The target is an AraC-like DNA-binding protein from Bacteroidota, possibly a single domain of it: MSIPKDIQTVIQAPGNRNEEITRDYLAFLDQHIGELLEGRETEMLHINEIAQKLFISPVHLSNTVKLVTGRHPCYYFDLKIIQQANHLLAHTALSASEVARRLTFDPSNFLKFYKKLTGLTPTEFREGKGGDPSTTLLFVMDMHARAHQ

The starting design is a helical minibinder of 92 residues: SEKFEKELAKIEKKFKKIHKKLIRKLAKAEEEGDEEEAEKVEKKLKKLSKEFLAAMAKLYSDFGLDEEFKDFLEEVEDYGGMDHFMIMLFNR

Predicted structure:
Amino acid sequence: MSIPKDIQTVIQAPGNRNEEITRDYLAFLDQHIGELLEGRETEMLHINEIAQKLFISPVHLSNTVKLVTGRHPCYYFDLKIIQQANHLLAHTALSASEVARRLTFDPSNFLKFYKKLTGLTPTEFREGKGGDPSTTLLFVMDMHARAHQ
Amino acid sequence: SEKFEKELAKIEKKFKKIHKKLIRKLAKAEEEGDEEEAEKVEKKLKKLSKEFLAAMAKLYSDFGLDEEFKDFLEEVEDYGGMDHFMIMLFNR
Repeated sequence: MSIPKDIQTVIQAPGNRNEEITRDYLAFLDQHIGELLEGRETEMLHINEIAQKLFISPVHLSNTVKLVTGRHPCYYFDLKIIQQANHLLAHTALSASEVARRLTFDPSNFLKFYKKLTGLTPTEFREGKGGDPSTTLLFVMDMHARAHQ
Repeated sequence: SEKFEKELAKIEKKFKKIHKKLIRKLAKAEEEGDEEEAEKVEKKLKKLSKEFLAAMAKLYSDFGLDEEFKDFLEEVEDYGGMDHFMIMLFNR
């Protein structure tokens, strides 16, 4: 009695691995940023170091995230950094320099990073000049779209 | 190779030092509301990005690593361009 061929086809369903890698990457970003904010991690990892922590090559991570989401891995990292920075700016009295240090940024480098990605200074954001906080996230999306044209 | 990594470290150290100085100048100009100085520093940052790309291209070419230079360019693209790549690379 032989095993039907259709059982082998079902066993090798494609696509699950790519979605798993992408979910693991996004989850790793949240965990890593949380560890930075709590002081358990002292340096922000580069994307190639994150790939190593996930036991995949940087090229494989990049291709998989782009395939699944249509975006480069850096887009999600930047988005999550800005989300946390905006949360701190909106809900605490921390200075822009203190927010930067919590995220392990040099404060001057953070000002350049934040303004490039949001179109605002941290002070302007706190003063409500950007309006809805989601507006800065749309600007991050547009900046990355223009960079990859 | 050890020689390539040594030369890479020299390039990164040189450009990191210049980049940090310009970034601090930019932050000061913006704090003071000196838009003319801020624009001047932004132009220097753009020039620095082009110089860094040229230095990296020369490094890879000198070591016969032209295919690896293509991988470097893809990494820069994944960060959203050379300016952003340098912000993130030199943050540490």

The site combines nonpolar target residues, including Ile47, Phe105, Phe113 and Leu117, with polar ones such as Glu43, Asn109 and Lys112. The binder's first helix lies along target residues 106 to 115, its third reaches Ile47, Ser62 and His72, and its fourth meets the phenylalanines before ending in a short loop.

All structures and binding effects described here come from computation, not experiment. Each step makes one or more replacements in the template, the best design up to that point, and is compared with it.

## Step 1: Position 74

Binder Glu74 to Phe has a favorable predicted effect on binding. The glutamate, in the third helix, has no lasting contact with the target, whereas the phenylalanine rests against target Val59. Covering this nonpolar side chain probably outweighs the packing lost between binder His84 and target Lys116, and between binder Ile87 and target Phe113. Phe74 enters the template.

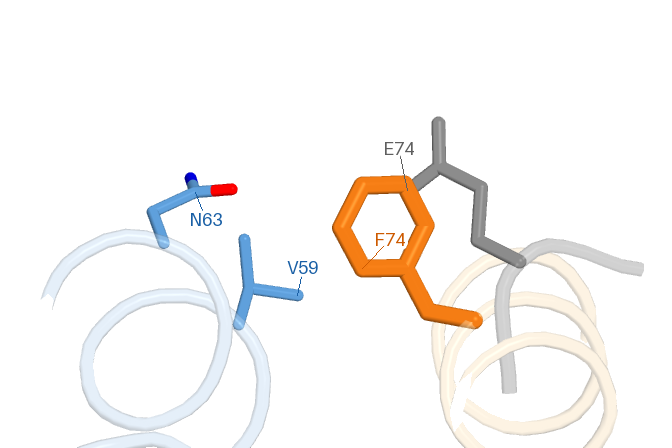
Glu74 to Phe near target Val59 and Asn63, with the old side chain gray, the new one orange and target residues blue. Dashes in these pictures mark polar contacts in a single prediction; only those that persist from model to model count as bonds in the text.

## Step 2: Position 91

One would expect the Asn91 to Arg variant to bind more tightly than the template. In the terminal loop, asparagine hydrogen-bonds to the backbone of target Thr104 and Asp106 and lies against Phe105. Arginine stays against Phe105, bonds backbone to backbone with Asp106, and reaches target Met44, adding packing and a hydrogen bond to its backbone.

That longer reach plausibly explains the gain, although neighbors also adjust. Binder Ile87 regains target Phe113, while binder Arg92 trades some packing and its salt bridge with target Glu49 for a hydrogen bond to the backbone of target Thr42. Arg91 is carried forward.

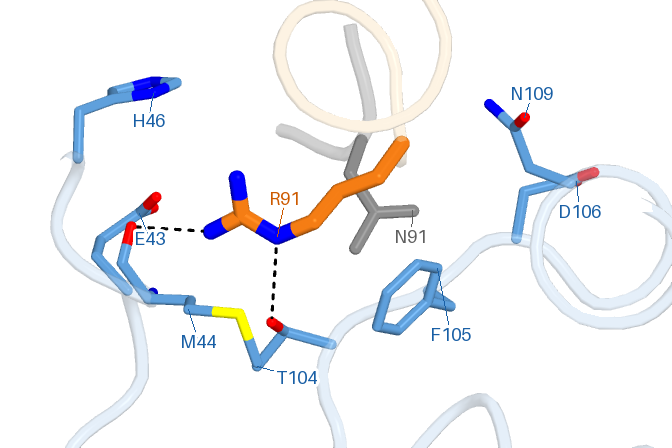
Asn91 to Arg, with target Met44, Thr104, Phe105 and Asp106.

## Step 3: Positions 24 and 89

Predicted binding after Arg24 to Tyr and Leu89 to Ser is, tentatively, unchanged. In the first helix, Arg24 only grazes target Asp106 and Ser108, and tyrosine grazes Ser108. Position 89, in the fourth helix, is marginally in contact with target His46 in either form. Both positions appear peripheral, and neither replacement is kept.

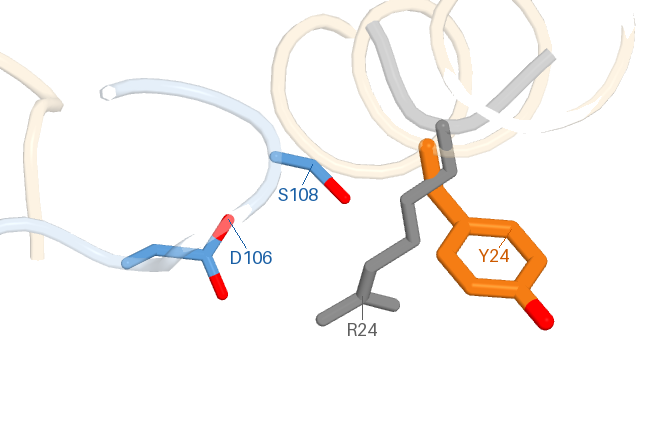
Arg24 to Tyr, with target Asp106 and Ser108.

## Step 4: Positions 74 and 84

Modelling indicates that Phe74 to Trp with His84 to Gln greatly weakens the interface. In the template, Phe74 sits against target Val59 and Ser62. His84, in the fourth helix, hydrogen-bonds to the target's Asp78 and nestles against its Phe113 and Leu117.

The variant cannot be placed reliably on the target, so its contacts are unknown. Tryptophan may be too bulky, or glutamine may lack the packing of the histidine ring, but the effects cannot be separated. The template stands.

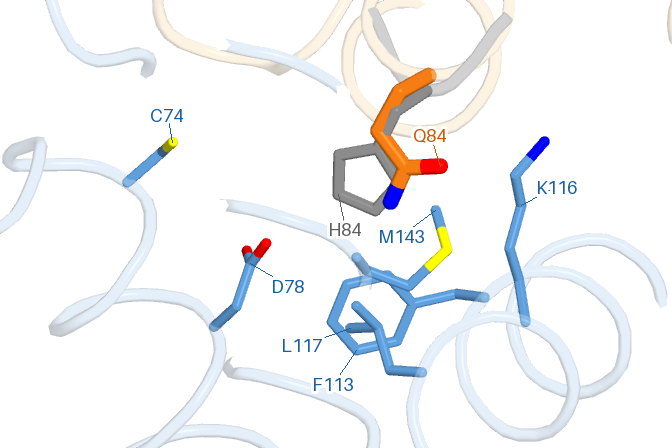
His84 to Gln, with target Asp78, Phe113, Lys116 and Leu117.

## Step 5: Positions 78 and 79

Binder Asp78 to Asn with Tyr79 to His, both in the third helix, is computed to be unfavorable for binding. Asparagine keeps the hydrogen bond to target Ser62 and gains a backbone bond with Cys74, but loses the bond to His72 and contact with Pro73. Histidine still touches target Ile47, yet lacks tyrosine's hydrogen bonds to target His46 and the Ile47 backbone, and its packing against Cys74. The lost charge, the shorter ring or both could be responsible, and neither replacement is retained.

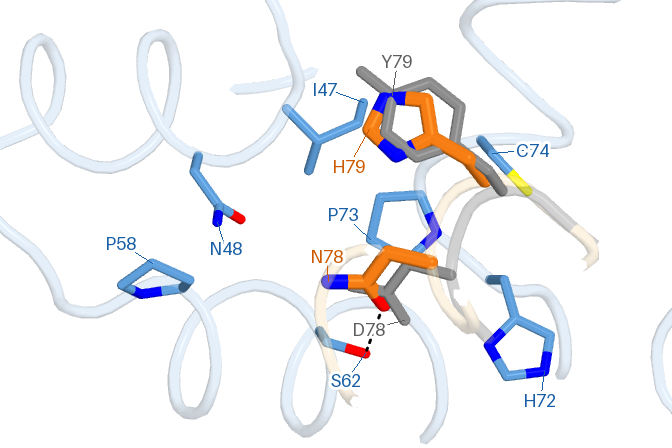
Asp78 to Asn and Tyr79 to His, with target Ile47, Ser62, His72, Pro73 and Cys74.

## Step 6: Positions 87 and 92

With Ile87 to Trp and Arg92 to Lys, one would expect far weaker binding than the template's. Ile87, in the fourth helix, fits against target Lys112 and Phe113, while the terminal Arg92 pairs with target Glu43 and bonds to the Thr42 backbone. No dependable bound structure emerges for the variant. Crowding by tryptophan and loss of arginine's hydrogen-bonding geometry are both possible causes. The pair is dropped.

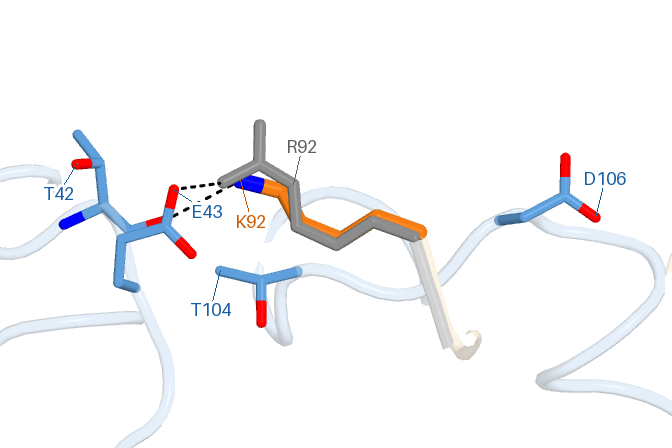
Arg92 to Lys, with target Thr42, Glu43, Thr104 and Asp106.

## Step 7: Position 42

Predicted binding after binder Glu42 to Phe is sharply reduced. The glutamate, in the second helix, forms a salt bridge with target Lys112, whereas phenylalanine finds no stable partner. Elsewhere, binder Tyr79 loses target Cys74, and the binder's Arg91 backbone gains a bond to target Asn109. Loss of the charge pair is the likeliest explanation, and Glu42 stays.

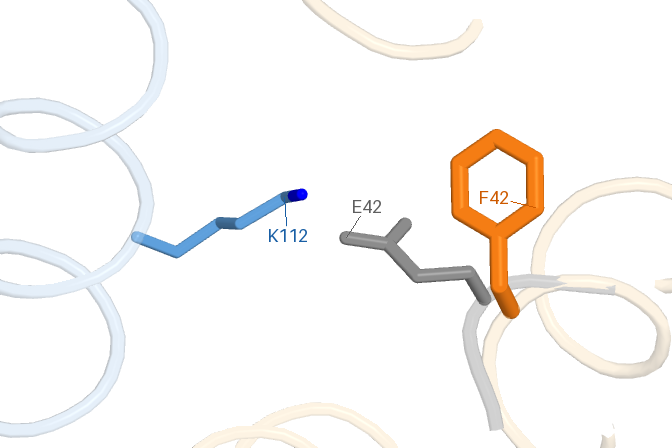
Glu42 to Phe, with target Lys112.

## Step 8: Position 83

In the model, Asp83 to Glu leaves the interface about as strong as before. Either acid at this fourth-helix position merely brushes target Lys116, so the extra length seems to offer little. The template keeps Asp83.

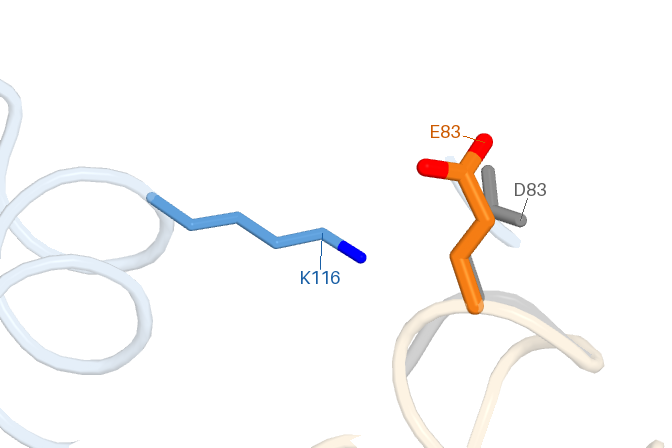
Asp83 to Glu, with target Lys116.

## Step 9: Position 77

The computed effect of Glu77 to Asp, in the third helix, is neutral for binding. The shorter side chain gives up packing against target His72, but the backbone hydrogen bond to target His148 persists. Binder Asp78 also gains a salt bridge with target Lys66, which may offset the loss. The replacement is not adopted.

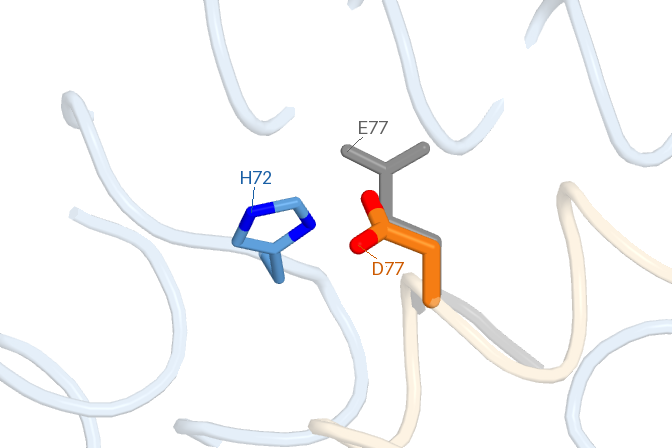
Glu77 to Asp, with target His72.

## Step 10: Position 46

The binder Lys46 to Asp variant would be expected to bind about as tightly as the template. Neither residue at this second-helix position engages the target consistently, which probably explains why reversing the charge matters little. Binder Asp78 loses contact with target Pro73 at no evident cost. Lys46 remains.

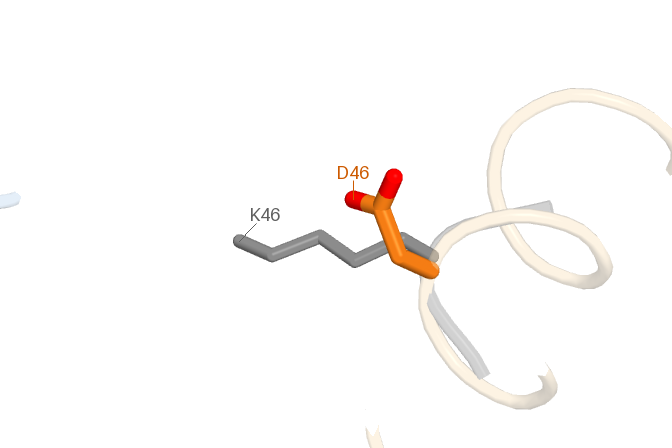
Lys46 to Asp, with no target residue near enough to be drawn.

## Step 11: Position 91

Binding after Arg91 to Trp is predicted to be greatly reduced. Tryptophan preserves the packing against target Met44 and Phe105 and the backbone bond with Asp106, and adds a backbone bond to Asn109. The hydrogen bond to the Met44 backbone disappears, as does the positive charge.

Asparagine and arginine both bond to the target backbone through their side chains, so that ability may matter here. The contacts do not fully explain so large a drop, however. Arg91 stays.

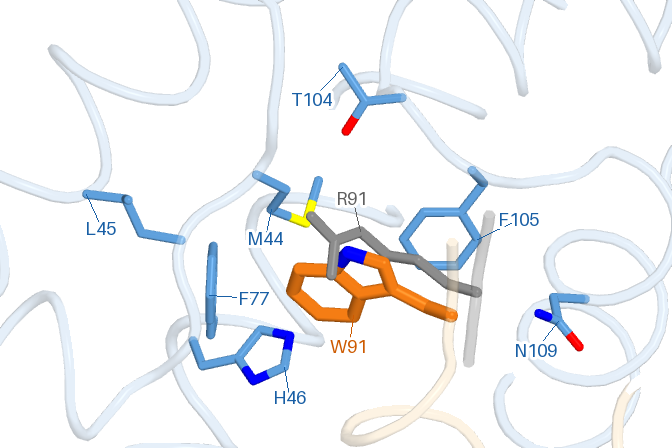
Arg91 to Trp, with target Met44, Thr104, Phe105 and Asn109.

## Step 12: Position 30

Modelling suggests that Glu30 to Pro leaves the strength of the interface essentially intact. A salt bridge from the first helix to target Lys115 is lost, and proline makes no lasting contact, while binder Glu75 gains a hydrogen bond to target Asn48. The bridge appears dispensable or compensated, and proline's tendency to disrupt helices brings no clear penalty. The template is unchanged.

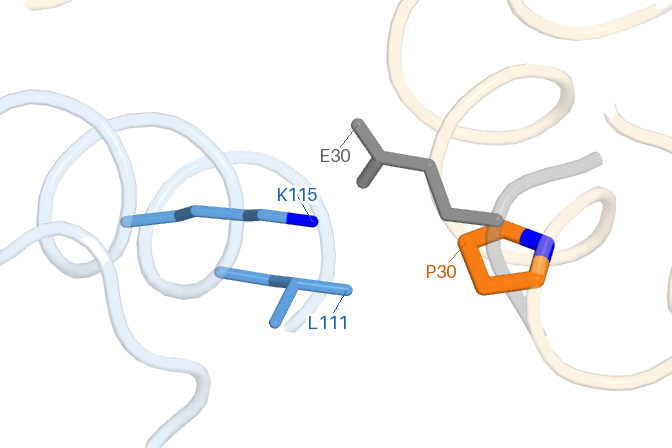
Glu30 to Pro, with target Leu111 and Lys115.

## Step 13: Position 75

Glu75 to Gln has a neutral predicted effect on binding. In the third helix, glutamate only skims target His46 and Asn48, and glutamine skims Asn48. With so little contact, the charge probably contributes little. Glu75 is retained.

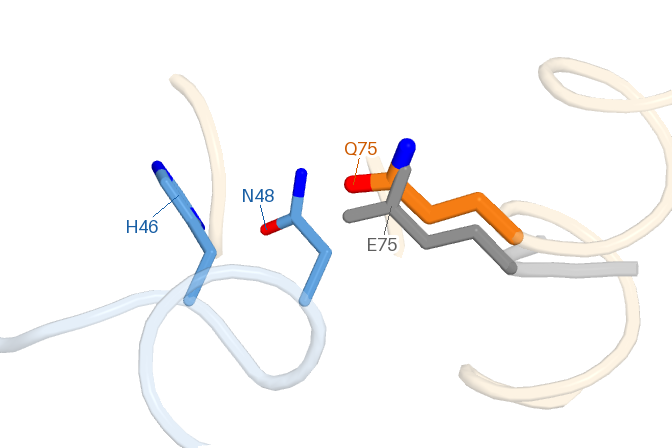
Glu75 to Gln, with target His46 and Asn48.

## Step 14: Positions 19 and 30

One would expect His19 to Arg with Glu30 to Trp, both in the first helix, to give tighter binding than the template. Histidine scarcely reaches target Asn109, whereas arginine hydrogen-bonds to it. Tryptophan exchanges the salt bridge with target Lys115 for packing against Leu111, Lys112 and Lys115, presumably using the lysines' nonpolar stems.

Elsewhere, the binder's Arg91 backbone gains a bond to target Asn109, and binder Asp78 loses target Pro73. Either replacement could supply the gain, and both enter the template.

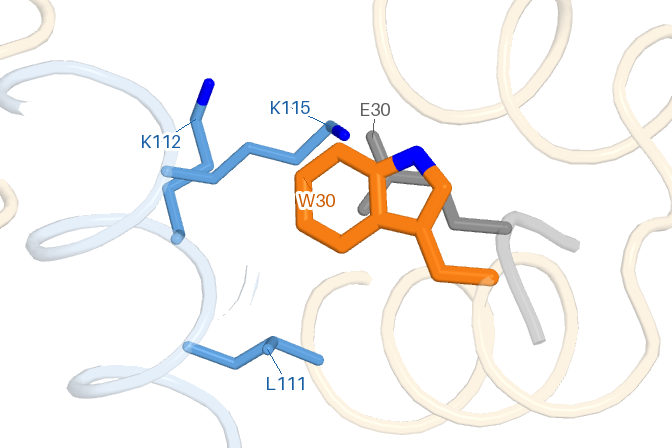
Glu30 to Trp, with target Leu111, Lys112 and Lys115.

## Step 15: Positions 23 and 83

Computed binding after Ile23 to Leu and Asp83 to Glu appears unchanged. In the first helix, leucine covers target Ser108, Asn109 and Lys112 as isoleucine does, while position 83 loses its faint contact with target Lys116. Binder Lys20 gains a salt bridge with target Asp106, but binder Ala27 and Met88 lose packing against target Ser108 and Phe105, respectively. These shifts may cancel, and neither replacement is kept.

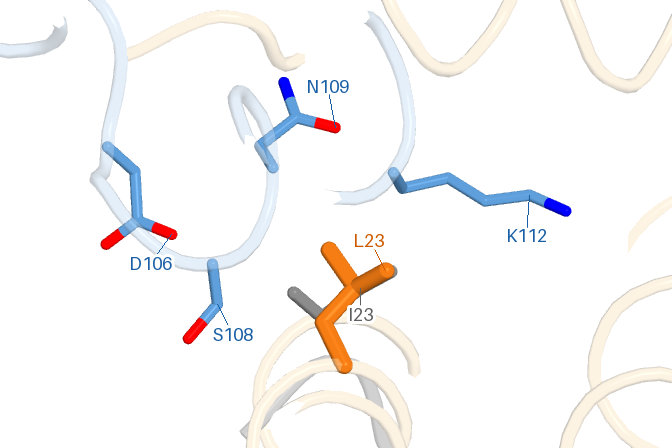
Ile23 to Leu, with target Asp106, Ser108, Asn109 and Lys112.

## The final design and the target's preferences

The best design overall carries His19 to Arg, Glu30 to Trp, Glu74 to Phe and Asn91 to Arg, and is predicted to bind far better than the starting design: SEKFEKELAKIEKKFKKIRKKLIRKLAKAWEEGDEEEAEKVEKKLKKLSKEFLAAMAKLYSDFGLDEEFKDFLFEVEDYGGMDHFMIMLFRR

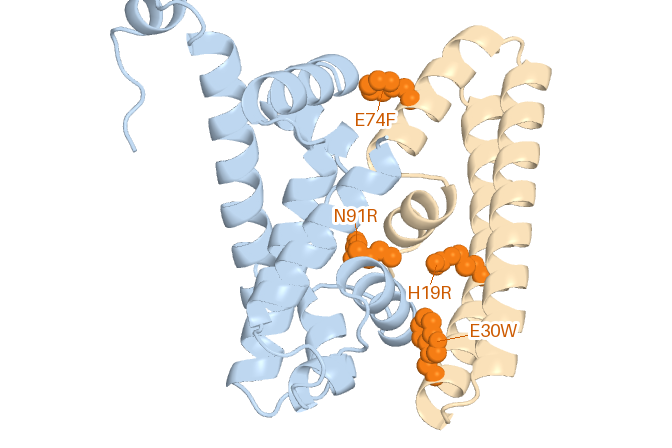
The final complex, with the target pale blue, the binder pale orange and side chains that differ from the start as orange spheres.

The predictions favor a nonpolar ring at binder position 74, against target Val59, and an acid at position 42, paired with target Lys112. At position 91 they favor arginine, a long hydrogen-bond donor that lies against target Phe105 and reaches the Met44 backbone. Binder Arg19 and Trp30 are favored as a pair, bonding to target Asn109 and covering the surface around target Leu111.

The modelled interface also rests on binder Asp78, Tyr79 and His84 for hydrogen bonds, Ile87 for compact nonpolar packing, and Arg92 for pairing with target Glu43, although these are tested only in double replacements. Binder Met88, never varied, covers target Phe105 and Phe113, and either isoleucine or leucine appears to suit position 23.

The predictions argue against Phe42 and Trp91 in the binder, and against the combinations Trp74 with Gln84, Asn78 with His79, and Trp87 with Lys92. The replacements tried at peripheral positions 24, 46, 75, 83 and 89 offer little. Overall, aromatic side chains appear favored where they add packing against the target, and disfavored where they displace the polar interactions at positions 42 and 91.